# Mutations in a minibinder against a response regulator

The target is a response regulator transcription factor from Alphaproteobacteria.

Target sequence: MVTVLLVDDHPLFLDGFAAMLRHHRPDWRLRTATSGAAAVAMLADGERPDLAIIDIQLPDADGFDAARVIGQMAPLVSRVIISGREDGAARLRSRDCGASGFIAKAWSPERIVEALEAVLAGDAAFDPPAGALAGETITARQLEVLTLLADGHSNKAIERHMNIAPRTVRAHLTEIFHLLEADGRVQAILKARQLGLIG

Starting binder sequence: SMTLEELKELEAELMDEILTLFDQILTLKRLKKRIEEEGGGGAGKEEIKEIEEEIEELTKKLVAVIRAYWRTRRKIREMQ

Predicted starting complex, target first:
């Protein structure tokens, strides 16, 4: 029997996910936790799901950091990050935190189930970012900065969104412009779209 | 406040503590199960209760240390 743990604090999504899973894989068992702490407590109590699906936005943690702790406590539990947005930064951070896959809440049920099945079979379920630079892959943090830039956010807004220091934003921008061979913000956005790094 | 190097040292210390607390909780759960399987009657029931109380205390501490770990990770991200 396959047991799936879904870590998400949105009641409507939990209900929808349960209904989807019951329809496509009625042979799977679903457990839910509404916070990173709740998920950890279930593991400490002895629960060992085959797969944990972890939302990026949890009330008590960044979902990537929650996934990192789960991986250390229970390395045989496969981990998949789920996001309300499909973006390259989240996919890269999913790989960096030790997850085996990334799914978007907006994907069709069939696509979600196929990704979960692949992870349970021992495969990775990421969409590799198009245009990844050889040997100089743009980091998940840099993609977060680039995505916010493309959405029209100022450097100060980026500082607030990511809760990072101004010099850290500038350092990210300098490296992004270097990697994209861009002379400034506008060119960087255009090249990033052309390379498929942002939507 | 802490440098990036000091934060990374704290991160490693907190992870070690998480793993230690988790191992202690598992050890106590195995002990509880062994006592339950040996069927110690009333005497075993009292021992099980004491073990359950210690597991609860260790679990509360584990959650607190994990939250400190998450705060430390956030600070490291802010410097990178």
């Amino acid at each position: 029997m396959v047991t799936v743990l879904l870590v998400d604090d949105h009641p409507l999504f939990l209900d929808g996910f349960a209904a989807m899973l019951r329809h496509h894989r009625p042979d799977w068992r679903l457990r839910t936790a509404t916070s990173g702490a709740a998920a950890v407590a279930m593991l400490a109590d002895g629960e060992r799901p085959d797969l944990a699906i972890i939302d990026i936005q949890l009330p008590d943690a960044d979902g990537f950091d929650a996934a990192r702790v789960i991986g250390q406590m229970a390395p045989l539990v496969s981990r998949v990050i789920i996001s309300g947005r499909e973006d390259g930064a989240a996919r890269l951070r999913s790989r960096d935190c030790g997850a085996s896959g990334f799914i978007a809440k907006a994907w069709s049920p069939e696509r979600i189930v196929e990704a979960l099945e692949a992870v349970l079979a021992g495969d990775a379920a990421f969409d590799p970012p198009a245009g990844a630079l050889a040997g100089e892959t743009i980091t998940a943090r840099q993609l977060e900065v680039l995505t916010l830039l493309a959405d029209g956010h100022s450097n100060k807004a980026i500082e607030r969104h990511m809760n990072i220091a101004p010099r850290t934003v500038r350092a990210h921008l300098t490296e992004i412009f270097h990697l994209l061979e861009a002379d400034g913000r506008v060119q960087a956005i255009l090249k990033a779209r052309q390379l498929g790094l942002i939507g | 406040s802490m440098t990036l190097e000091e934060l990374k040292e704290l991160e490693a210390e907190l992870m070690d503590e998480i793993l230690t607390l988790f191992d202690q909780i598992l050890t106590l759960k195995r002990l509880k199960k062994r006592i339950e399987e040996e069927g110690g009657g009333g005497a075993g029931k009292e021992e099980i209760k004491e073990i359950e109380e210690e597991i609860e205390e260790l679990t509360k501490k584990l959650v607190a240390v994990i939250r400190a770990y998450w705060r430390t990770r956030r600070k490291i991200r802010e410097m990178q």

Every structure and outcome here is a computed prediction, with nothing measured in the lab.

## Trial 1: K29R

Should K29R go into an affinity-maturation round?

Prediction: Yes; it seems to boost binding.

On the binder's first helix, Lys29 rests against the target's Asp45 and forms a salt bridge with it. Arg29 keeps both interactions and adds a hydrogen bond to the backbone of target Ala44. Arginine's broad guanidinium group probably helps by engaging the acid and the nearby backbone together. This variant becomes the parent, the design on which the next mutation is made.

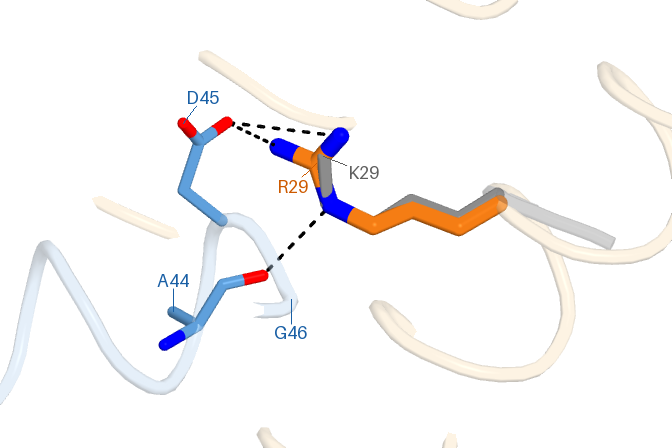
K29R, with the old side chain in gray, the new one in orange, and target residues Ala44, Asp45 and Gly46 in blue. Throughout, dashed lines are the polar contacts of just the one model drawn; the text follows the consensus of the predictions, so the two can differ.

## Trial 2: R67L

What is the effect of R67L on binding?

Prediction: Positive.

Arg67, on the binder's second helix, only grazes target Ala37 and Asp60, whereas Leu67 settles against Asp60. The arginine has no salt bridge to give up, so a compact side chain that makes steady contact may be the better fit. R67L joins K29R in the parent.

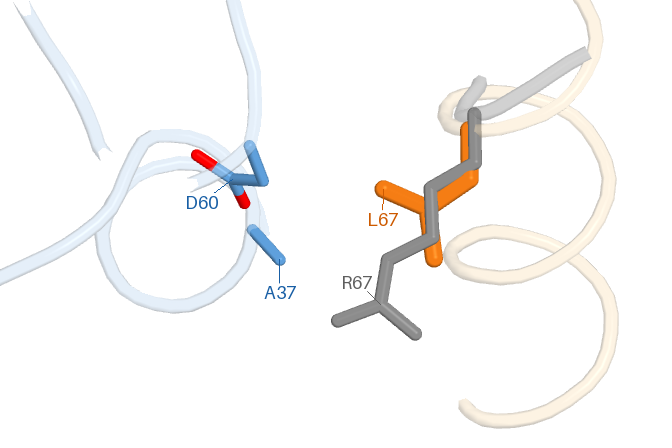
R67L beside target residues Ala37 and Asp60.

## Trial 3: M15S

We need a binder at least as good as the parent. Does M15S clear that bar?

Prediction: No, it falls short.

Met15, on the binder's first helix, lies against target Gln72. Serine hydrogen-bonds to that residue instead, while packing is lost between binder Ile18 and target Met73, and between binder Arg77 and target Asp62. The new hydrogen bond apparently cannot replace methionine's long nonpolar surface. Met15 stays.

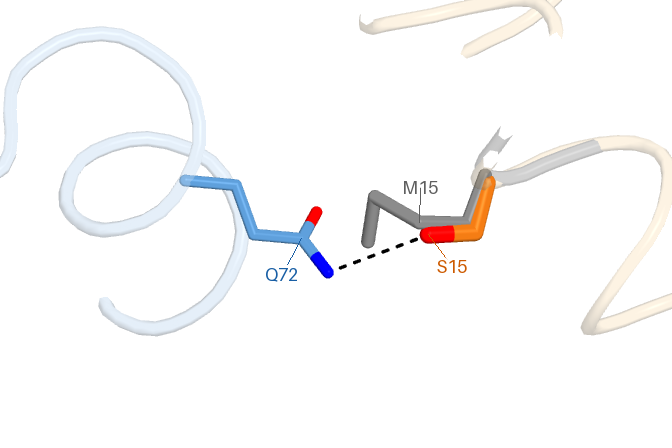
M15S near target Gln72, with the old binder laid onto the new pose.

## Trial 4: R77I

Would R77I be a gain or a loss for binding?

Prediction: A loss.

Near the end of the binder's second helix, Arg77 leans on target Asp62 and forms salt bridges with Asp62 and Asp65, though it also approaches the like charge of target Arg93. Isoleucine scarcely reaches these residues, and binder Ile18 loses its contact with target Met73. A short, nonpolar side chain seems poorly suited to such charged surroundings. The parent keeps Arg77.

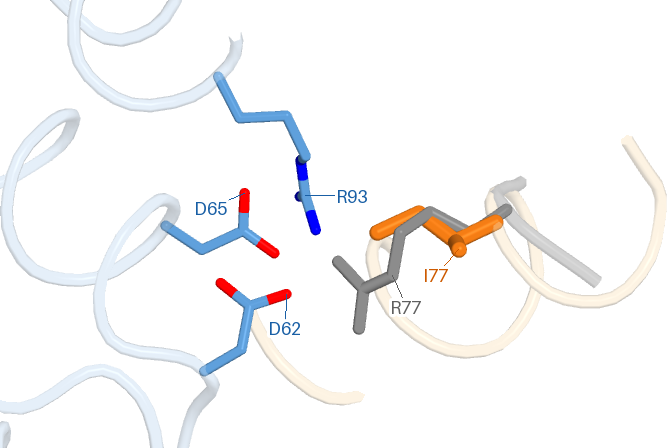
R77I with target residues Asp62, Asp65 and Arg93.

## Trial 5: K60A

Is K60A deleterious to binding?

Prediction: No, it is neutral.

Neither lysine nor alanine at this position on the binder's second helix makes lasting contact with the target, which probably explains why removing the charge matters so little. The mutation is not carried forward.

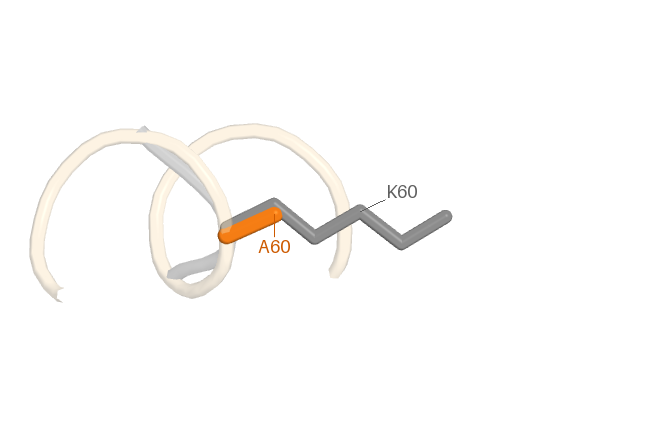
K60A, with the old binder laid onto the new pose and no target residue near enough to draw.

## Trial 6: R73M

How would you rate R73M as a change to binding?

Prediction: Neutral, most likely.

Arg73, on the binder's second helix, touches target Asp65 and pairs with its charge, but also sits near the positive Arg68 of the target. Methionine preserves the packing while dropping both the attraction and the repulsion, which may roughly cancel. The parent is unchanged.

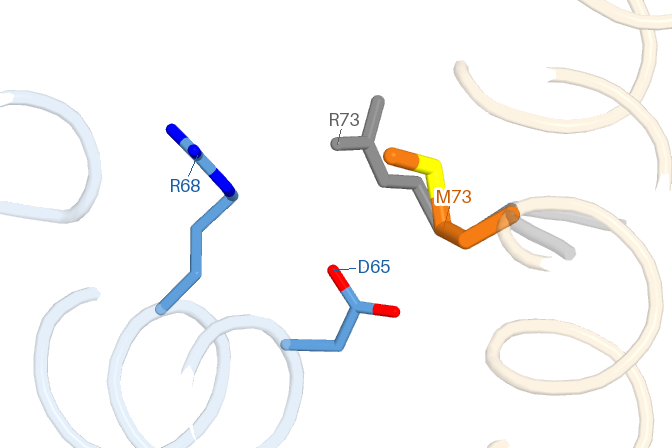
R73M beside target residues Asp65 and Arg68.

## Trial 7: R29T

Does R29T belong in an affinity-maturation round?

Prediction: No; it seems to undermine binding.

In the parent, binder Arg29 holds target Asp45 through packing, a salt bridge and a hydrogen bond to its backbone. Threonine makes no persistent contact with the target. It presumably lacks the reach and positive charge that let both lysine and arginine engage this acid. Arg29 is retained.

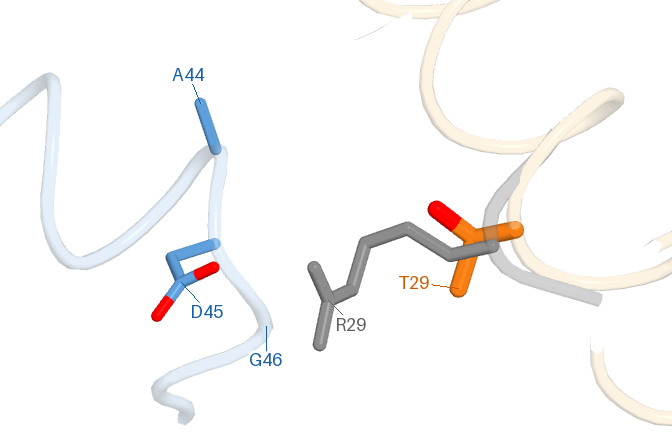
R29T with target residues Ala44, Asp45 and Gly46.

## Trial 8: T59L

What verdict describes the effect of T59L on binding?

Prediction: Neutral.

Thr59, on the binder's second helix, only brushes target Ala44, and leucine does the same. The extra hydrophobic bulk appears to find no additional surface to cover. The parent keeps Thr59.

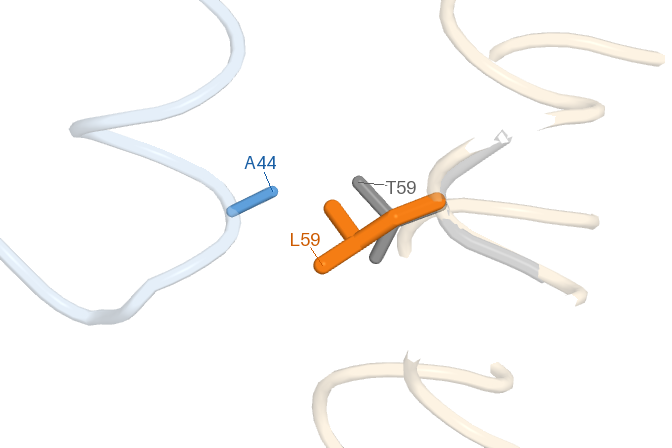
T59L near target Ala44, with the old binder superimposed on the new pose.

## Trial 9: R73A

Is the R73A variant at least as good a binder as the parent?

Prediction: Yes, it matches it.

Alanine at binder position 73 gives up the salt bridge and nearly all contact with target Asp65, and also removes the positive charge near target Arg68. Together with the methionine result, this suggests that even the packing here contributes little. The mutation is not adopted.

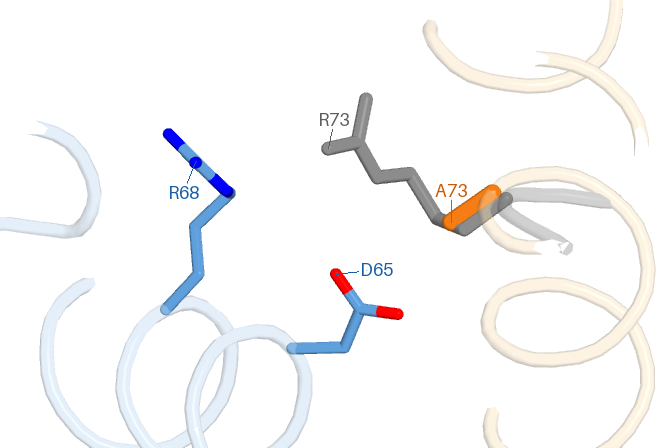
R73A alongside target residues Asp65 and Arg68.

## Trial 10: W70M

Does binding gain or lose with W70M?

Prediction: It loses, and heavily.

Trp70, on the binder's second helix, nestles among target Gly36, Ala37, Asp60, Ala61, Asp65, Ala66 and Val69, and hydrogen-bonds to the backbone of Asp65. With methionine, the binder cannot be placed reliably, so its new contacts are unknown. A slender, flexible chain plausibly fails to fill a site that accommodates a broad, flat ring. Trp70 stays.

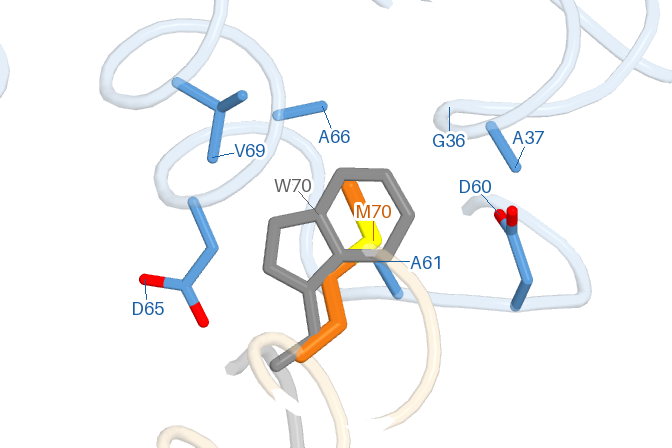
W70M among target residues including Gly36, Asp60, Asp65 and Val69.

## Trial 11: I66A

Does I66A harm binding?

Prediction: No; it is advantageous, by a large margin.

Ile66, on the binder's second helix, presses against target Val40 and Val69, while alanine only skims Val40. New packing appears elsewhere, however: binder Ile18 meets target Val69, and binder Thr59 meets target Ala41 and Ala44. The branched isoleucine may act as a wedge, so that trimming it lets both helices sit more snugly. I66A joins K29R+R67L in the parent.

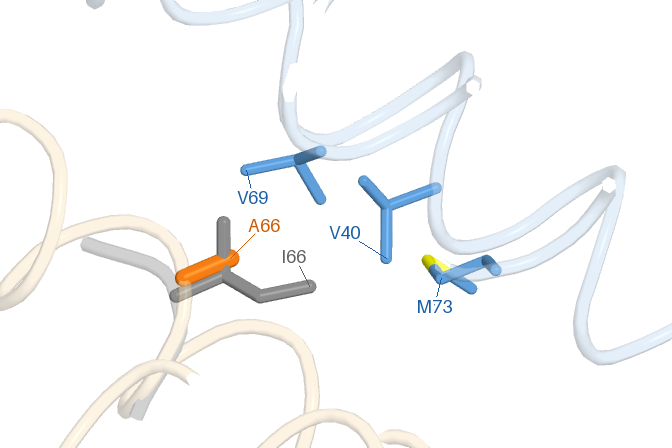
I66A facing target residues Val40, Val69 and Met73.

## Trial 12: R73L

What rating would you give R73L for its effect on binding?

Prediction: Most likely neutral.

In the new parent, binder Arg73 still forms a salt bridge with target Asp65 close to target Arg68. Leucine stays against Asp65 without either charge interaction, much as methionine does, and the trade again seems even. The parent does not change.

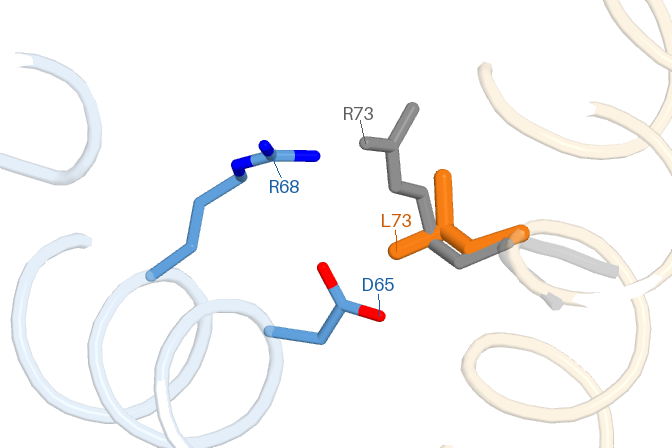
R73L next to target residues Asp65 and Arg68.

## Trial 13: R73A

With I66A now in the parent, should R73A go into affinity maturation?

Prediction: It is optional; binding seems unaffected.

Binder Ala73 once more trades arginine's interactions for a glancing contact with target Asp65. Binder Thr59 also loses its packing against target Ala44, at no evident cost. The tolerance for alanine thus holds in both backgrounds, and Arg73 remains.

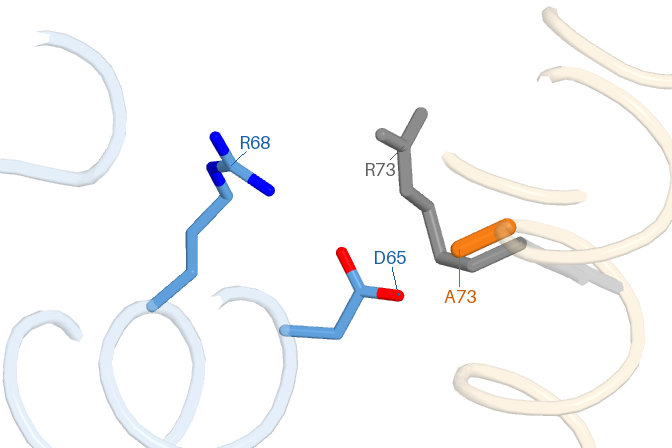
R73A shown with target residues Asp65 and Arg68.

## Trial 14: R73K

How does R73K affect binding?

Prediction: Neutral.

Lysine at binder position 73 still touches target Asp65 and still lies near target Arg68, but the salt bridge is gone. Keeping the repulsion without the bridge might be expected to hurt, so a simple balance of charges does not explain this result. More likely, the position has little influence. The parent keeps arginine.

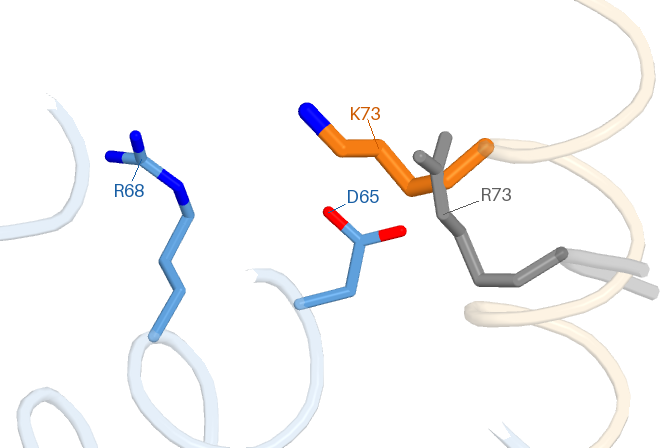
R73K near target residues Asp65 and Arg68.

## Trial 15: F22V

If the parent sets the bar for binding, does F22V reach it?

Prediction: No, it falls far short.

Phe22, on the binder's first helix, spans target Leu43, Ala44 and Met73, whereas valine reaches only Met73. The change spreads along the helix: binder Met15 loses target Val69, and binder Ile18 and Leu19 both lose target Met73. The large ring probably seats this whole stretch on the target's hydrophobic patch. Phe22 is kept.

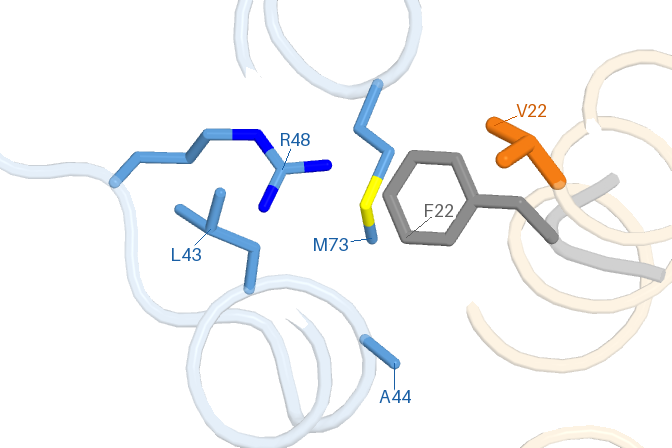
F22V with target residues Leu43, Ala44, Arg48 and Met73.

## Trial 16: W70H

Would you expect a gain or a loss in binding from W70H?

Prediction: A large loss.

Binder Trp70 has all its earlier contacts in this parent and also reaches target Val40. The histidine variant yields no trustworthy arrangement of the complex from which to read contacts. Histidine is aromatic and can donate a hydrogen bond, but its ring may be too small and polar for this site. The parent retains Trp70.

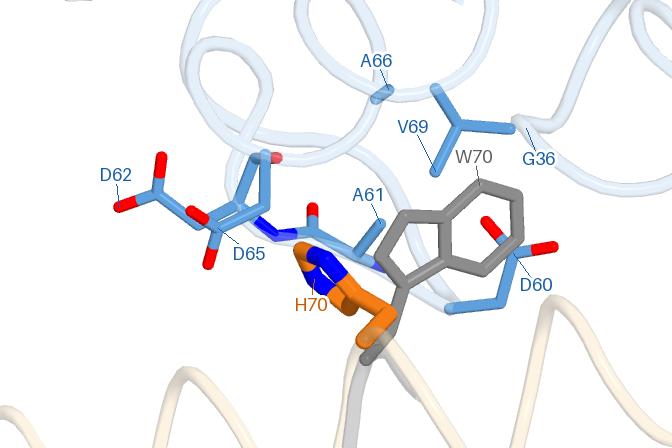
W70H laid onto the earlier design's pose, among target residues including Gly36, Asp60, Asp65 and Val69.

## Trial 17: R77E

Is R77E detrimental to binding?

Prediction: No, it is neutral.

Reversing the charge at binder position 77 removes the salt bridges to target Asp62 and Asp65, along with the repulsion from target Arg93. Glutamate pairs with target Arg141 instead. Since isoleucine fares worse here in an earlier parent, a reasonable inference is that this mixed patch rewards a salt bridge and can supply a partner for either charge. Arg77 stays.

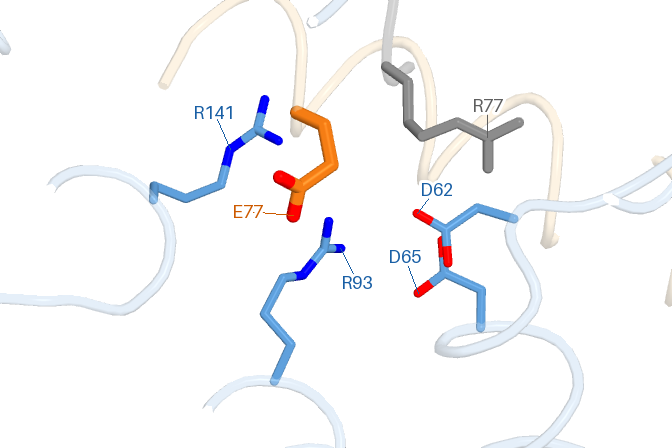
R77E amid target residues Asp62, Asp65, Arg93 and Arg141.

## Trial 18: W70F

How does W70F rate as a change to binding?

Prediction: Neutral, in all likelihood.

Phenylalanine at binder position 70 still fits against target Gly36, Asp60, Ala61, Asp65, Ala66 and Val69, but gives up Ala37, Val40 and the backbone hydrogen bond. Binder Leu67 and Ala66 pick up target Ala37 and Val40, respectively, while binder Thr59 loses target Ala41 and Ala44. Set beside methionine and histidine, this suggests that a large hydrophobic ring matters more than the hydrogen bond. The parent keeps Trp70.

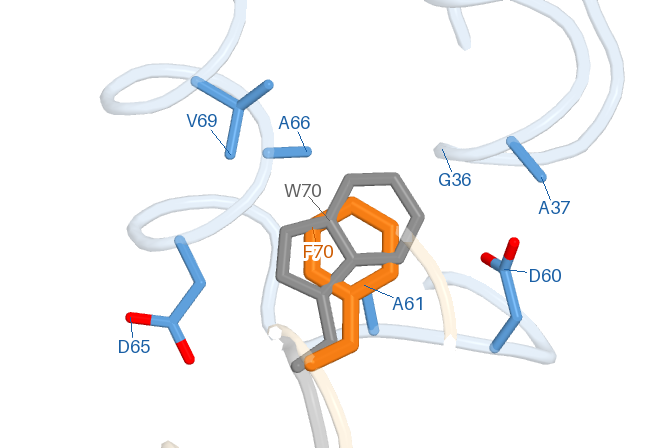
W70F among target residues including Gly36, Ala37, Asp60, Asp65 and Val69.

## The best design: K29R+I66A+R67L

The top-ranked variant carries K29R+I66A+R67L. It is predicted to bind far better than the starting design, and its interface is modelled with confidence.

Final binder sequence: SMTLEELKELEAELMDEILTLFDQILTLRRLKKRIEEEGGGGAGKEEIKEIEEEIEELTKKLVAVALAYWRTRRKIREMQ

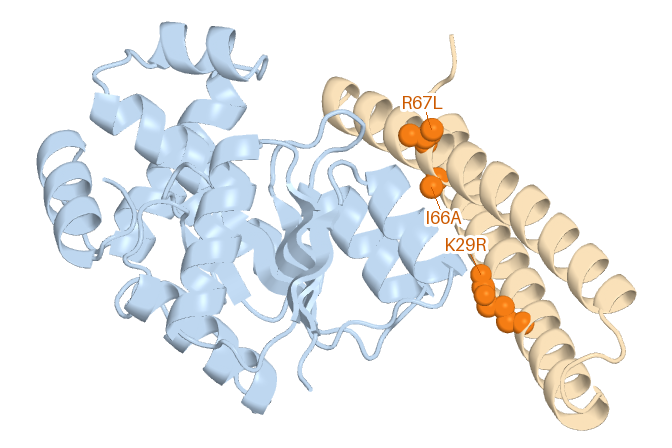
The whole final complex, with the target in pale blue, the binder in pale orange and the side chains of K29R+I66A+R67L as orange spheres.

## What this target wants from a binder

The predictions favor an aromatic anchor on each binder helix. Phe22 covers target Leu43, Ala44 and Met73, while tryptophan or phenylalanine at binder position 70 occupies the site lined by target Gly36, Ala61, Ala66 and Val69. Binder Met15, Ile18 and Leu19 extend the nonpolar face across target Val69, Gln72 and Met73. On the second helix, a small alanine is strongly preferred to isoleucine at position 66, and leucine is preferred to arginine at 67.

Among the charged residues, the predictions favor arginine at binder position 29, facing target Asp45, and a side chain at 77 that can form a salt bridge, whether arginine or glutamate. Binder position 73 accepts every replacement tried, and the single mutations at 59 and 60 make little difference.

The changes to avoid, as modelled, are above all smaller or more polar replacements for the aromatic anchors, such as valine at 22 and methionine or histidine at 70. Short polar residues at 15 and 29 and isoleucine at 77 are also expected to weaken binding.